# Reading a nanobody interface on a MORN repeat protein

A leucine sits on a loop of the target, its greasy side chain offered up beside a set of tyrosine-rich strands. The target is a MORN repeat variant from Rhodobacterales, and the sequence here may be a single domain of it. The binder is a nanobody (VHH), changed one substitution at a time. Every structure, and every gain or loss described below, is a computational estimate rather than a measurement.

Target sequence: MRVTLTFLMLLAAPVWAQSFVLKSGDAAFENAELDQRLRGQVLTFFDDGQSKYYEDGRYSYTYANDGGTAYGYWDINPAGAVCIQFLNEQTRCDMYVKNGDRLILITEEGHRFPVRP

Starting nanobody: EVQLVESGGRLVRTGGSLRLSCAASGFTISDYVMGWFRQAPGKEREVVAAISLVGSFSWHADSVKGRFTISRDNAKNTVYLQMNSLKPEDTAVYYCAARYMQPGRSGVEEYWGQGTQVTVSS

This is the structural model for those sequences.
């Protein structure tokens, strides 16, 4: 008498990957392409804030109107989010999308911040 | 009264070493991201290094990476800058700064020291 046991593996989707709200025309980047677009670059948002993505993984965000600068380290996680660990030990993750010719940052709260061309 | 007081700036030769100290009074630095900044004559003030609340990690500008090390001793309410392999272009007034980092708020409060002069001779 032989009994065959079949194991069903349940694959849970990452919960945090479902927290970014996309709009029509938004296209996510492959991780390697996003890395190439950010690394060594300074991105200015329409609210005049600036993100600087250093070659070696350092990060800085400079607030508009002499609001100071926050420092930390950036990386792209496996799901394609850009995560910053700040020196105040807080972490945030955001998503970049392309929509037409526009590069747009989307927060976990769903706010959209277009990058100046 | 809140104060940050830098000390240890002096004249040193190229290739020399120097340690700056920044003593805080009137507040406790443990809740602050601490930083060193410098300003050379005729130039804008620039970041040198910054350090996390408990000192678990730090951030250094390209011009000083591998030569300078920021550290903190929260029990002594003091921040340090170890400066090695000094160059003439490191000549500047060095300032200590504290930024209050409350969860959900950033860049709200900054305290600055009066500065200490570092001069690196050829």
């Amino acid at each position: 008498m032989r009994v065959t046991l079949t194991f069903l593996m349940l694959l849970a989707a990452p919960v945090w990957a479902q927290s970014f709200v996309l709009k029509s025309g938004d296209a996510a980047f492959e991780n390697a392409e996003l890395d190439q677009r950010l690394r060594g670059q300074v991105l200015t948002f329409f609210d005049d804030g600036q993100s600087k993505y250093y070659e070696d993984g350092r990060y800085s965000y400079t607030y508009a109107n002499d609001g100071g600068t926050a420092y930390g380290y950036w990386d792209i996680n496996p799901a394609g989010a850009v995560c910053i660990q700040f020196l105040n030990e807080q972490t945030r993750c955001d998503m970049y999308v392309k929509n037409g010719d526009r590069l747009i940052l989307i927060t976990e709260e769903g706010h959209r911040f277009p990058v100046r061309p | 009264e809140v104060q940050l007081v830098e000390s240890g700036g002096r004249l040193v030769r190229t290739g020399g070493s120097l340690r700056l100290s920044c003593a805080a009074s009137g507040f406790t630095i443990s809740d602050y991201v601490m930083g060193w900044f410098r300003q050379a004559p005729g130039k804008e003030r620039e970041v040198v290094a910054a350090i996390s609340l408990v000192g678990s990690f730090s951030w250094h500008a390209d011009s000083v990476k591998g030569r300078f090390t920021i550290s903190r001793d929260n029990a002594k309410n003091t921040v340090y800058l170890q400066m090695n392999s000094l160059k003439p272009e490191d000549t500047a007034v060095y300032y200590c700064a504290a930024r209050y980092m409350q969860p959900g708020r950033s860049g709200v409060e900054e305290y600055w020291g009066q500065g200490t002069q570092v001069t690196v001779s050829s």

Numbering runs sequentially along each chain, not by an antibody scheme. At the start, the binder's CDR1 and CDR2 meet the target loop at L87 and N88, while binder W59 lies against the strands around target Y71 and Y73. Each round is compared with the parent sequence, meaning the best design so far.

## Round 1: F57Y

With F57Y in CDR2, predicted affinity falls sharply. The parent's phenylalanine rests against target Y73, Q85, F86 and L87, whereas the variant cannot be placed reliably. Tyrosine adds only a hydroxyl, which may be costly to bury against this largely nonpolar patch.

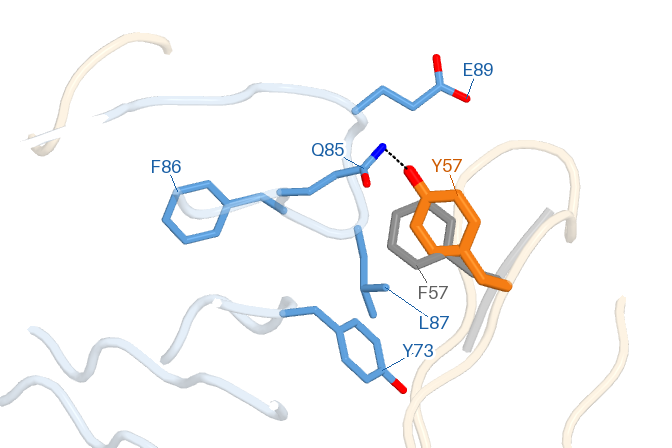
F57Y with target Y73, Q85, F86, L87 and E89, showing the old side chain in gray, the new one in orange and target residues in blue. Each close-up shows one of several predicted models, with close polar atoms joined by dashes; only those that persist from model to model count as bonds in the text.

## Round 2: I51W

The CDR2 variant I51W is predicted to bind much worse. Isoleucine only grazes target L87, and with tryptophan no dependable binding arrangement emerges. This position usually points into a nanobody's core, so a bulky indole could distort the base of the loop.

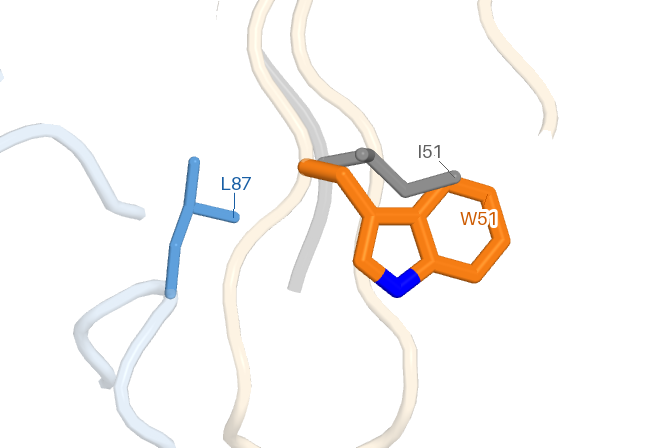
I51W laid onto the parent's pose, beside target L87.

## Round 3: A50Y

A50Y, at the start of CDR2, brings a large fall in predicted affinity. The alanine methyl lies just within reach of target Y71 and L87. The tyrosine variant's placement is uncertain, but a plausible reading is that its ring needs more room than this spot offers.

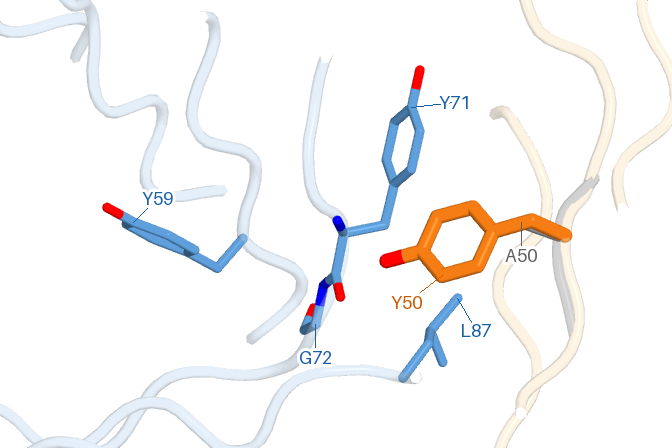
A50Y overlaid on the parent's pose, with target Y59, Y71, G72 and L87.

## Round 4: A50S

Predicted affinity also falls steeply with A50S. Alanine's light contact with target Y71 and L87 gives way to an unreliable model of the complex. Serine is hardly larger, so bulk is unlikely to be the whole story, and the position may need to be both small and nonpolar.

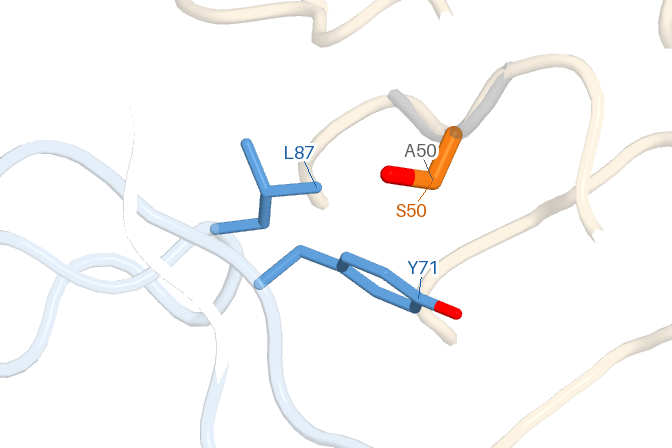
A50S in the parent's pose, near target Y71 and L87.

## Round 5: G104A

G104A in CDR3 is predicted to bind far worse. The glycine has no consistent contact with the target and the variant has no trustworthy pose, so contacts do not explain the result. Glycine can adopt backbone angles that alanine resists, and the loop may depend on them.

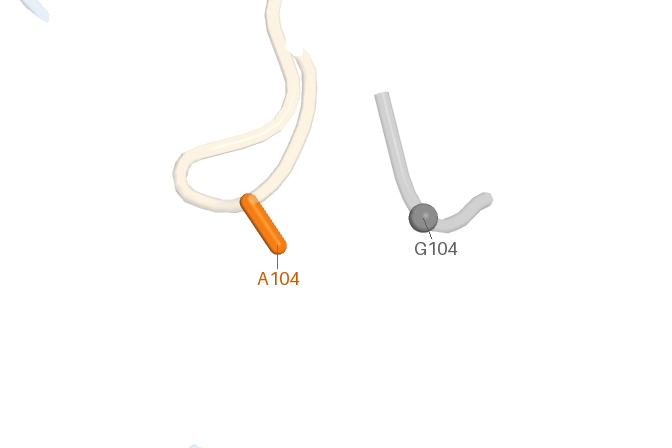
G104A laid onto the parent's pose, with no target residue close enough to draw.

## Round 6: F57W

With F57W, predicted affinity falls. Phenylalanine's fit against target Y73, Q85, F86 and L87 is replaced by an uncertain arrangement, perhaps because the broad indole is awkward to seat. The loss is milder than with the smaller tyrosine, so size alone does not order these side chains.

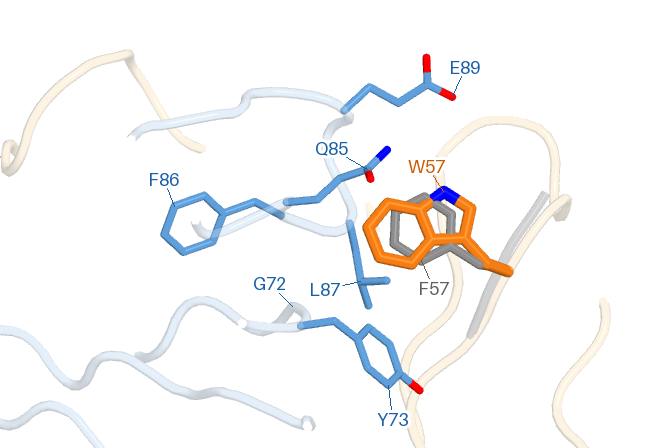
F57W among target G72, Y73, Q85, F86, L87 and E89.

## Round 7: L53N

The nanobody carrying L53N in CDR2 is predicted to bind worse. Leucine leans on target N88, while the asparagine variant finds no clear pose. Two amides can in principle hydrogen bond, but the shorter, polar side chain probably gives up useful packing.

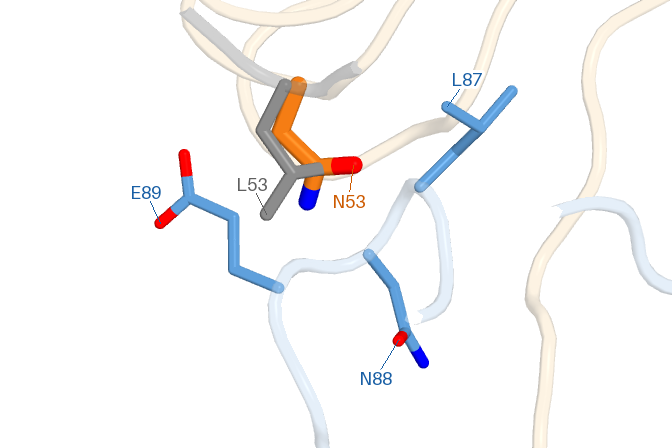
L53N beside target L87, N88 and E89.

## Round 8: R99F

Predicted affinity falls when CDR3 takes R99F. Arginine lies against target G68, and phenylalanine keeps no lasting contact. New packing appears elsewhere, with binder F37 on target Y71, binder M101 on target F86 and binder V108 on target G68. These gains do not compensate, which suggests that a polar side chain better suits the target backbone near position 99.

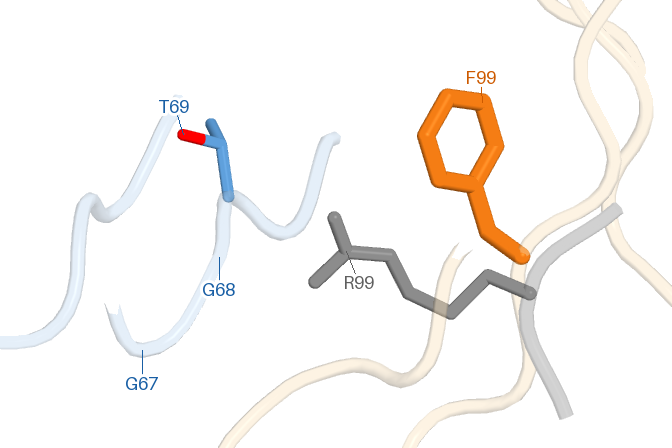
R99F with target G67, G68 and T69.

## Round 9: P103S

P103S, also in CDR3, is predicted to bind much worse. Proline merely brushes target Q90, and the serine variant cannot be positioned with confidence. So faint a contact hardly explains the loss. Proline's ring restricts the backbone, and serine may leave the loop too mobile.

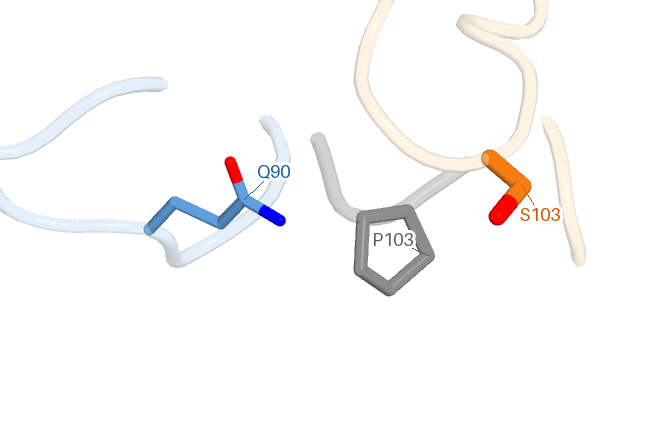
P103S superimposed on the parent's pose, near target Q90.

## Round 10: V54Y

After V54Y in CDR2, predicted affinity falls a long way. Valine sits at the fringe of the interface, just reaching target E89, and the variant's binding mode is unresolved. The contacts offer little explanation, though a long aromatic side chain might disturb this turn of the loop.

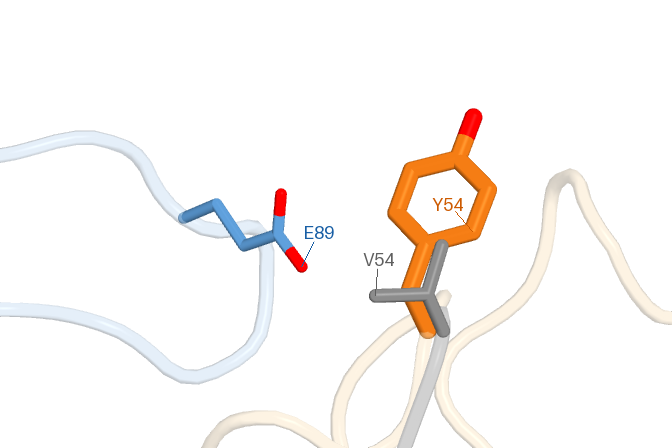
V54Y laid onto the parent's pose, next to target E89.

## Round 11: V33Q

The CDR1 substitution V33Q is predicted to bind far worse than the parent sequence. Valine nestles against target L87 and N88, but glutamine yields no convincing complex. A longer side chain ending in an amide is probably a poor partner for the target's leucine.

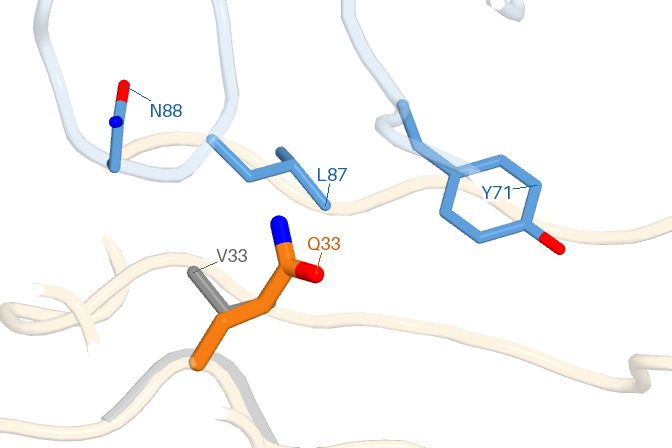
V33Q in the parent's pose, with target Y71, L87 and N88.

## Round 12: S106Y

With S106Y in CDR3, predicted affinity falls. Serine only skims target Y63, whereas tyrosine presses against both Y63 and A70, and binder M101 gains a backbone hydrogen bond to target N88. The richer contacts do not account for the outcome. Accommodating the ring may carry a cost elsewhere in the loop.

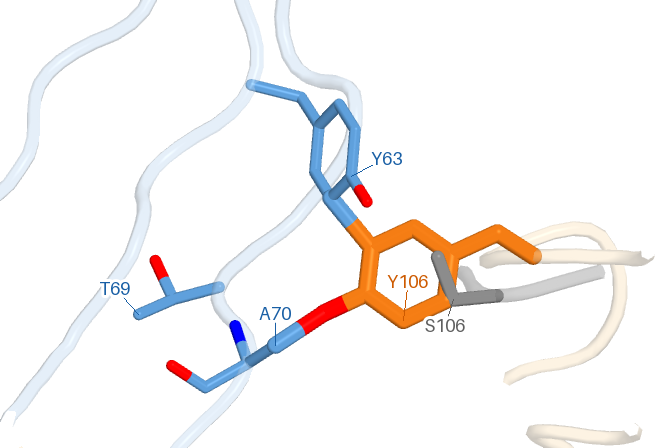
S106Y alongside target Y63, T69 and A70.

## Round 13: V33L

Predicted affinity falls heavily with V33L. Where valine fits against target L87 and N88, leucine leaves the pose in doubt. Since leucine is also hydrophobic, this result and V33Q together suggest that valine's short, beta-branched shape matters.

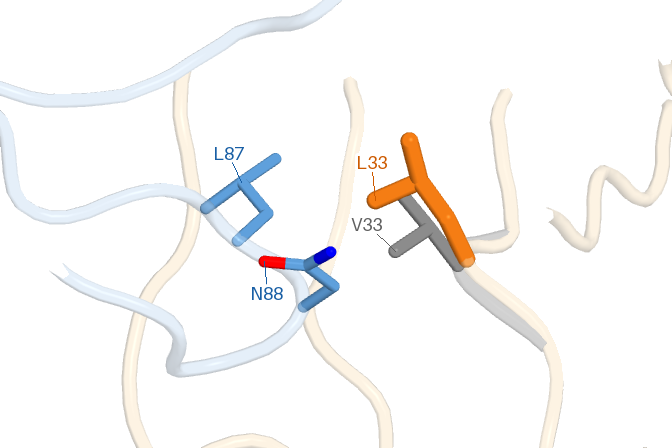
V33L overlaid on the parent's pose, beside target L87 and N88.

## Round 14: S106L

S106L is predicted to bind worse. Serine's glancing contact with target Y63 gives way to a complex that cannot be modelled reliably. Both an aromatic and an aliphatic replacement have now lost ground, so a small polar residue may suit this part of CDR3. The starting nanobody is still the parent sequence.

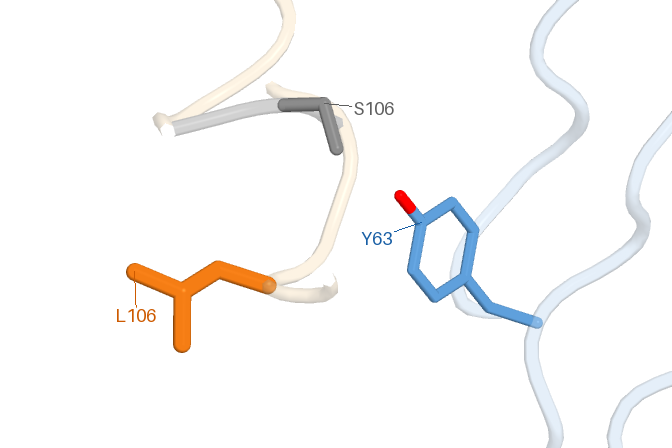
S106L laid onto the parent's pose, near target Y63.

## Round 15: F57M

With F57M, predicted affinity rises sharply, and this variant becomes the parent sequence. Methionine keeps phenylalanine's packing against target Y73, Q85 and L87 but drops the contact with F86.

The gain therefore seems to come from quality of fit. Methionine is nonpolar, slender and flexible, so it may settle between the target's tyrosine and leucine more comfortably than the rigid ring of phenylalanine, tyrosine or tryptophan.

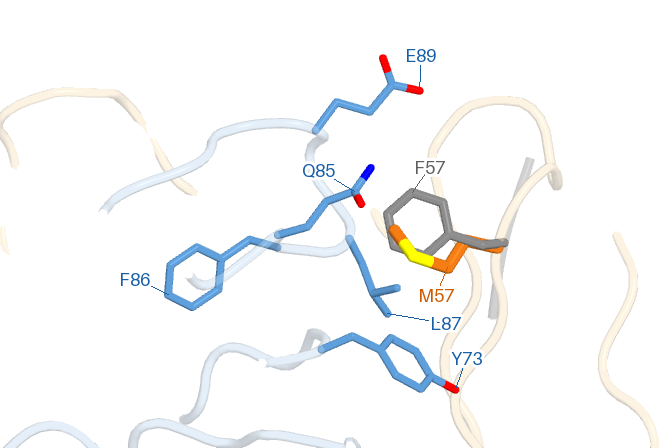
F57M among target Y73, Q85, F86, L87 and E89.

## Round 16: R99Q

Adding R99Q gives a nanobody predicted to bind better, so the parent sequence now carries both F57M and R99Q. In the F57M background, arginine hydrogen bonds to the backbone of target T69, and glutamine does the same.

A shorter, neutral side chain may make that bond at a lower cost in shed water and lost mobility. This reading also fits R99F, whose ring cannot form such a bond.

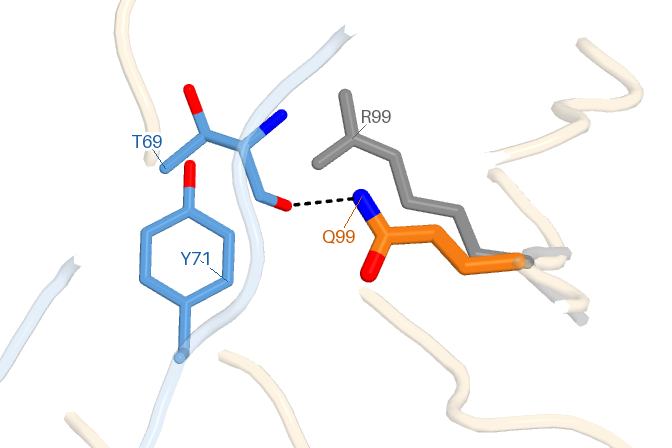
R99Q with target T69 and Y71.

## Round 17: S52W

S52W in CDR2 brings a steep fall in predicted affinity. Serine is tucked against target L87, and the tryptophan variant has no well-defined pose. If so small a residue already reaches the leucine, there is probably no space for an indole.

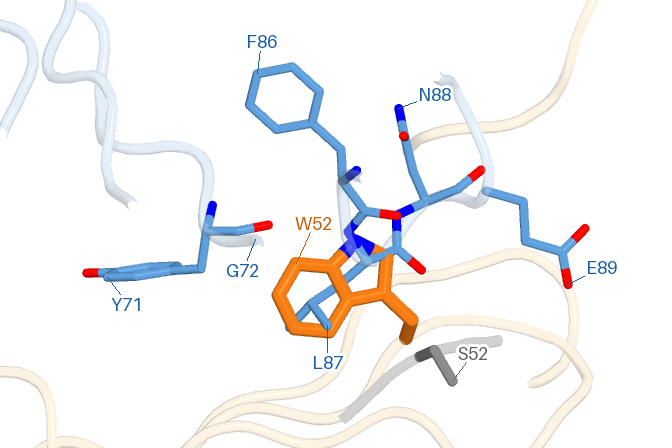
S52W in the parent's pose, with target Y71, G72, F86, L87, N88 and E89.

## Round 18: W59M

The CDR2 variant W59M is predicted to bind far worse. Tryptophan spreads across target Y54, R58, Y71, G72 and Y73 and hydrogen bonds to the backbone of target Y59 and G72. Methionine retains only the packing with R58, Y71 and Y73.

Binder M101 gains a backbone hydrogen bond to target N88, and binder P103 settles against target Q90, without making up the difference. This site appears to need the indole's broad face and hydrogen-bonding NH, and methionine has neither.

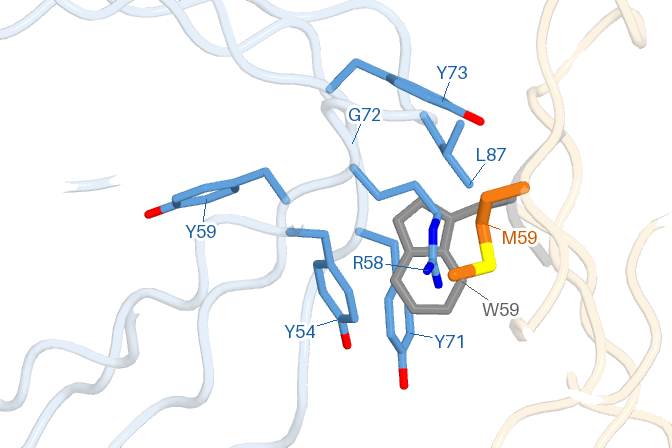
W59M among target Y54, R58, Y59, Y71, G72, Y73 and L87.

## Round 19: S52F

With S52F, predicted affinity falls greatly, and the parent sequence stays as it is. Serine's close approach to target L87 is again replaced by an uncertain pose. As with tryptophan, crowding is the likeliest cause, although losing the hydroxyl could contribute.

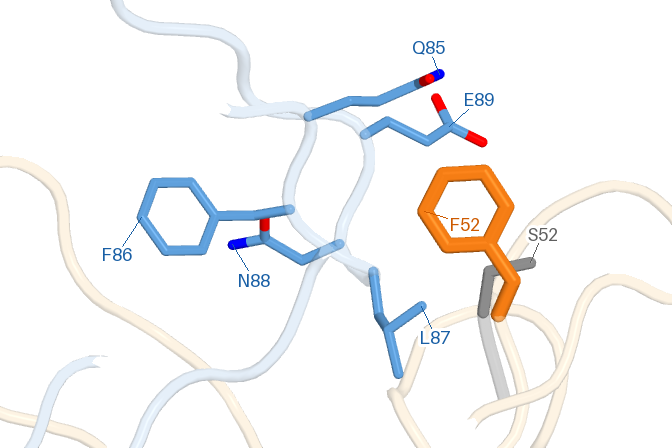
S52F beside target Q85, F86, L87, N88 and E89.

## The resulting design

The best design of the series combines F57M and R99Q and is predicted to bind far better than the starting nanobody. Its interface is modelled with confidence.

Final sequence: EVQLVESGGRLVRTGGSLRLSCAASGFTISDYVMGWFRQAPGKEREVVAAISLVGSMSWHADSVKGRFTISRDNAKNTVYLQMNSLKPEDTAVYYCAAQYMQPGRSGVEEYWGQGTQVTVSS

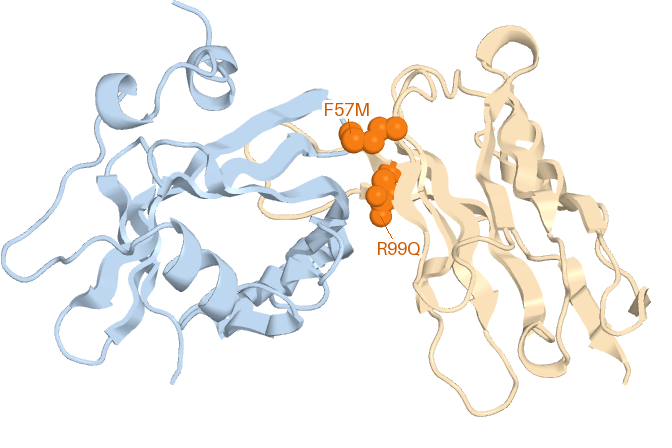
The whole final complex, with the target in pale blue, the binder in pale orange and the side chains changed by F57M and R99Q as orange spheres.

## What this target wants from a binder

The predictions favor an interface led by CDR2. Binder position 59 prefers tryptophan, which covers the tyrosine-rich strands and bonds to their backbone. Position 57 does best with flexible, nonpolar methionine against target Y73, Q85 and L87. Around the target's L87 and N88 loop, the preferred binder residues are compact V33, A50 and S52, with aliphatic L53 alongside.

Polar contacts border this core. In CDR3, the predictions favor a neutral hydrogen-bonding side chain at position 99, facing the backbone of target T69. In the final model, binder S58, H60 and V108 make backbone hydrogen bonds to target Y73, R58 and G67 respectively. Binder D62 and K65 form salt bridges with target R58 and D56, though each also lies near a like charge. These supporting contacts are not probed by any substitution here.

The predictions argue against aromatic bulk at binder positions 50, 51, 52 and 54, longer side chains at 33, and polar replacements at 50 and 53. They also favor keeping P103, G104 and S106, which have little contact with the target but may shape CDR3. On this surface, higher predicted affinity appears to depend more on a comfortable fit than on added contacts.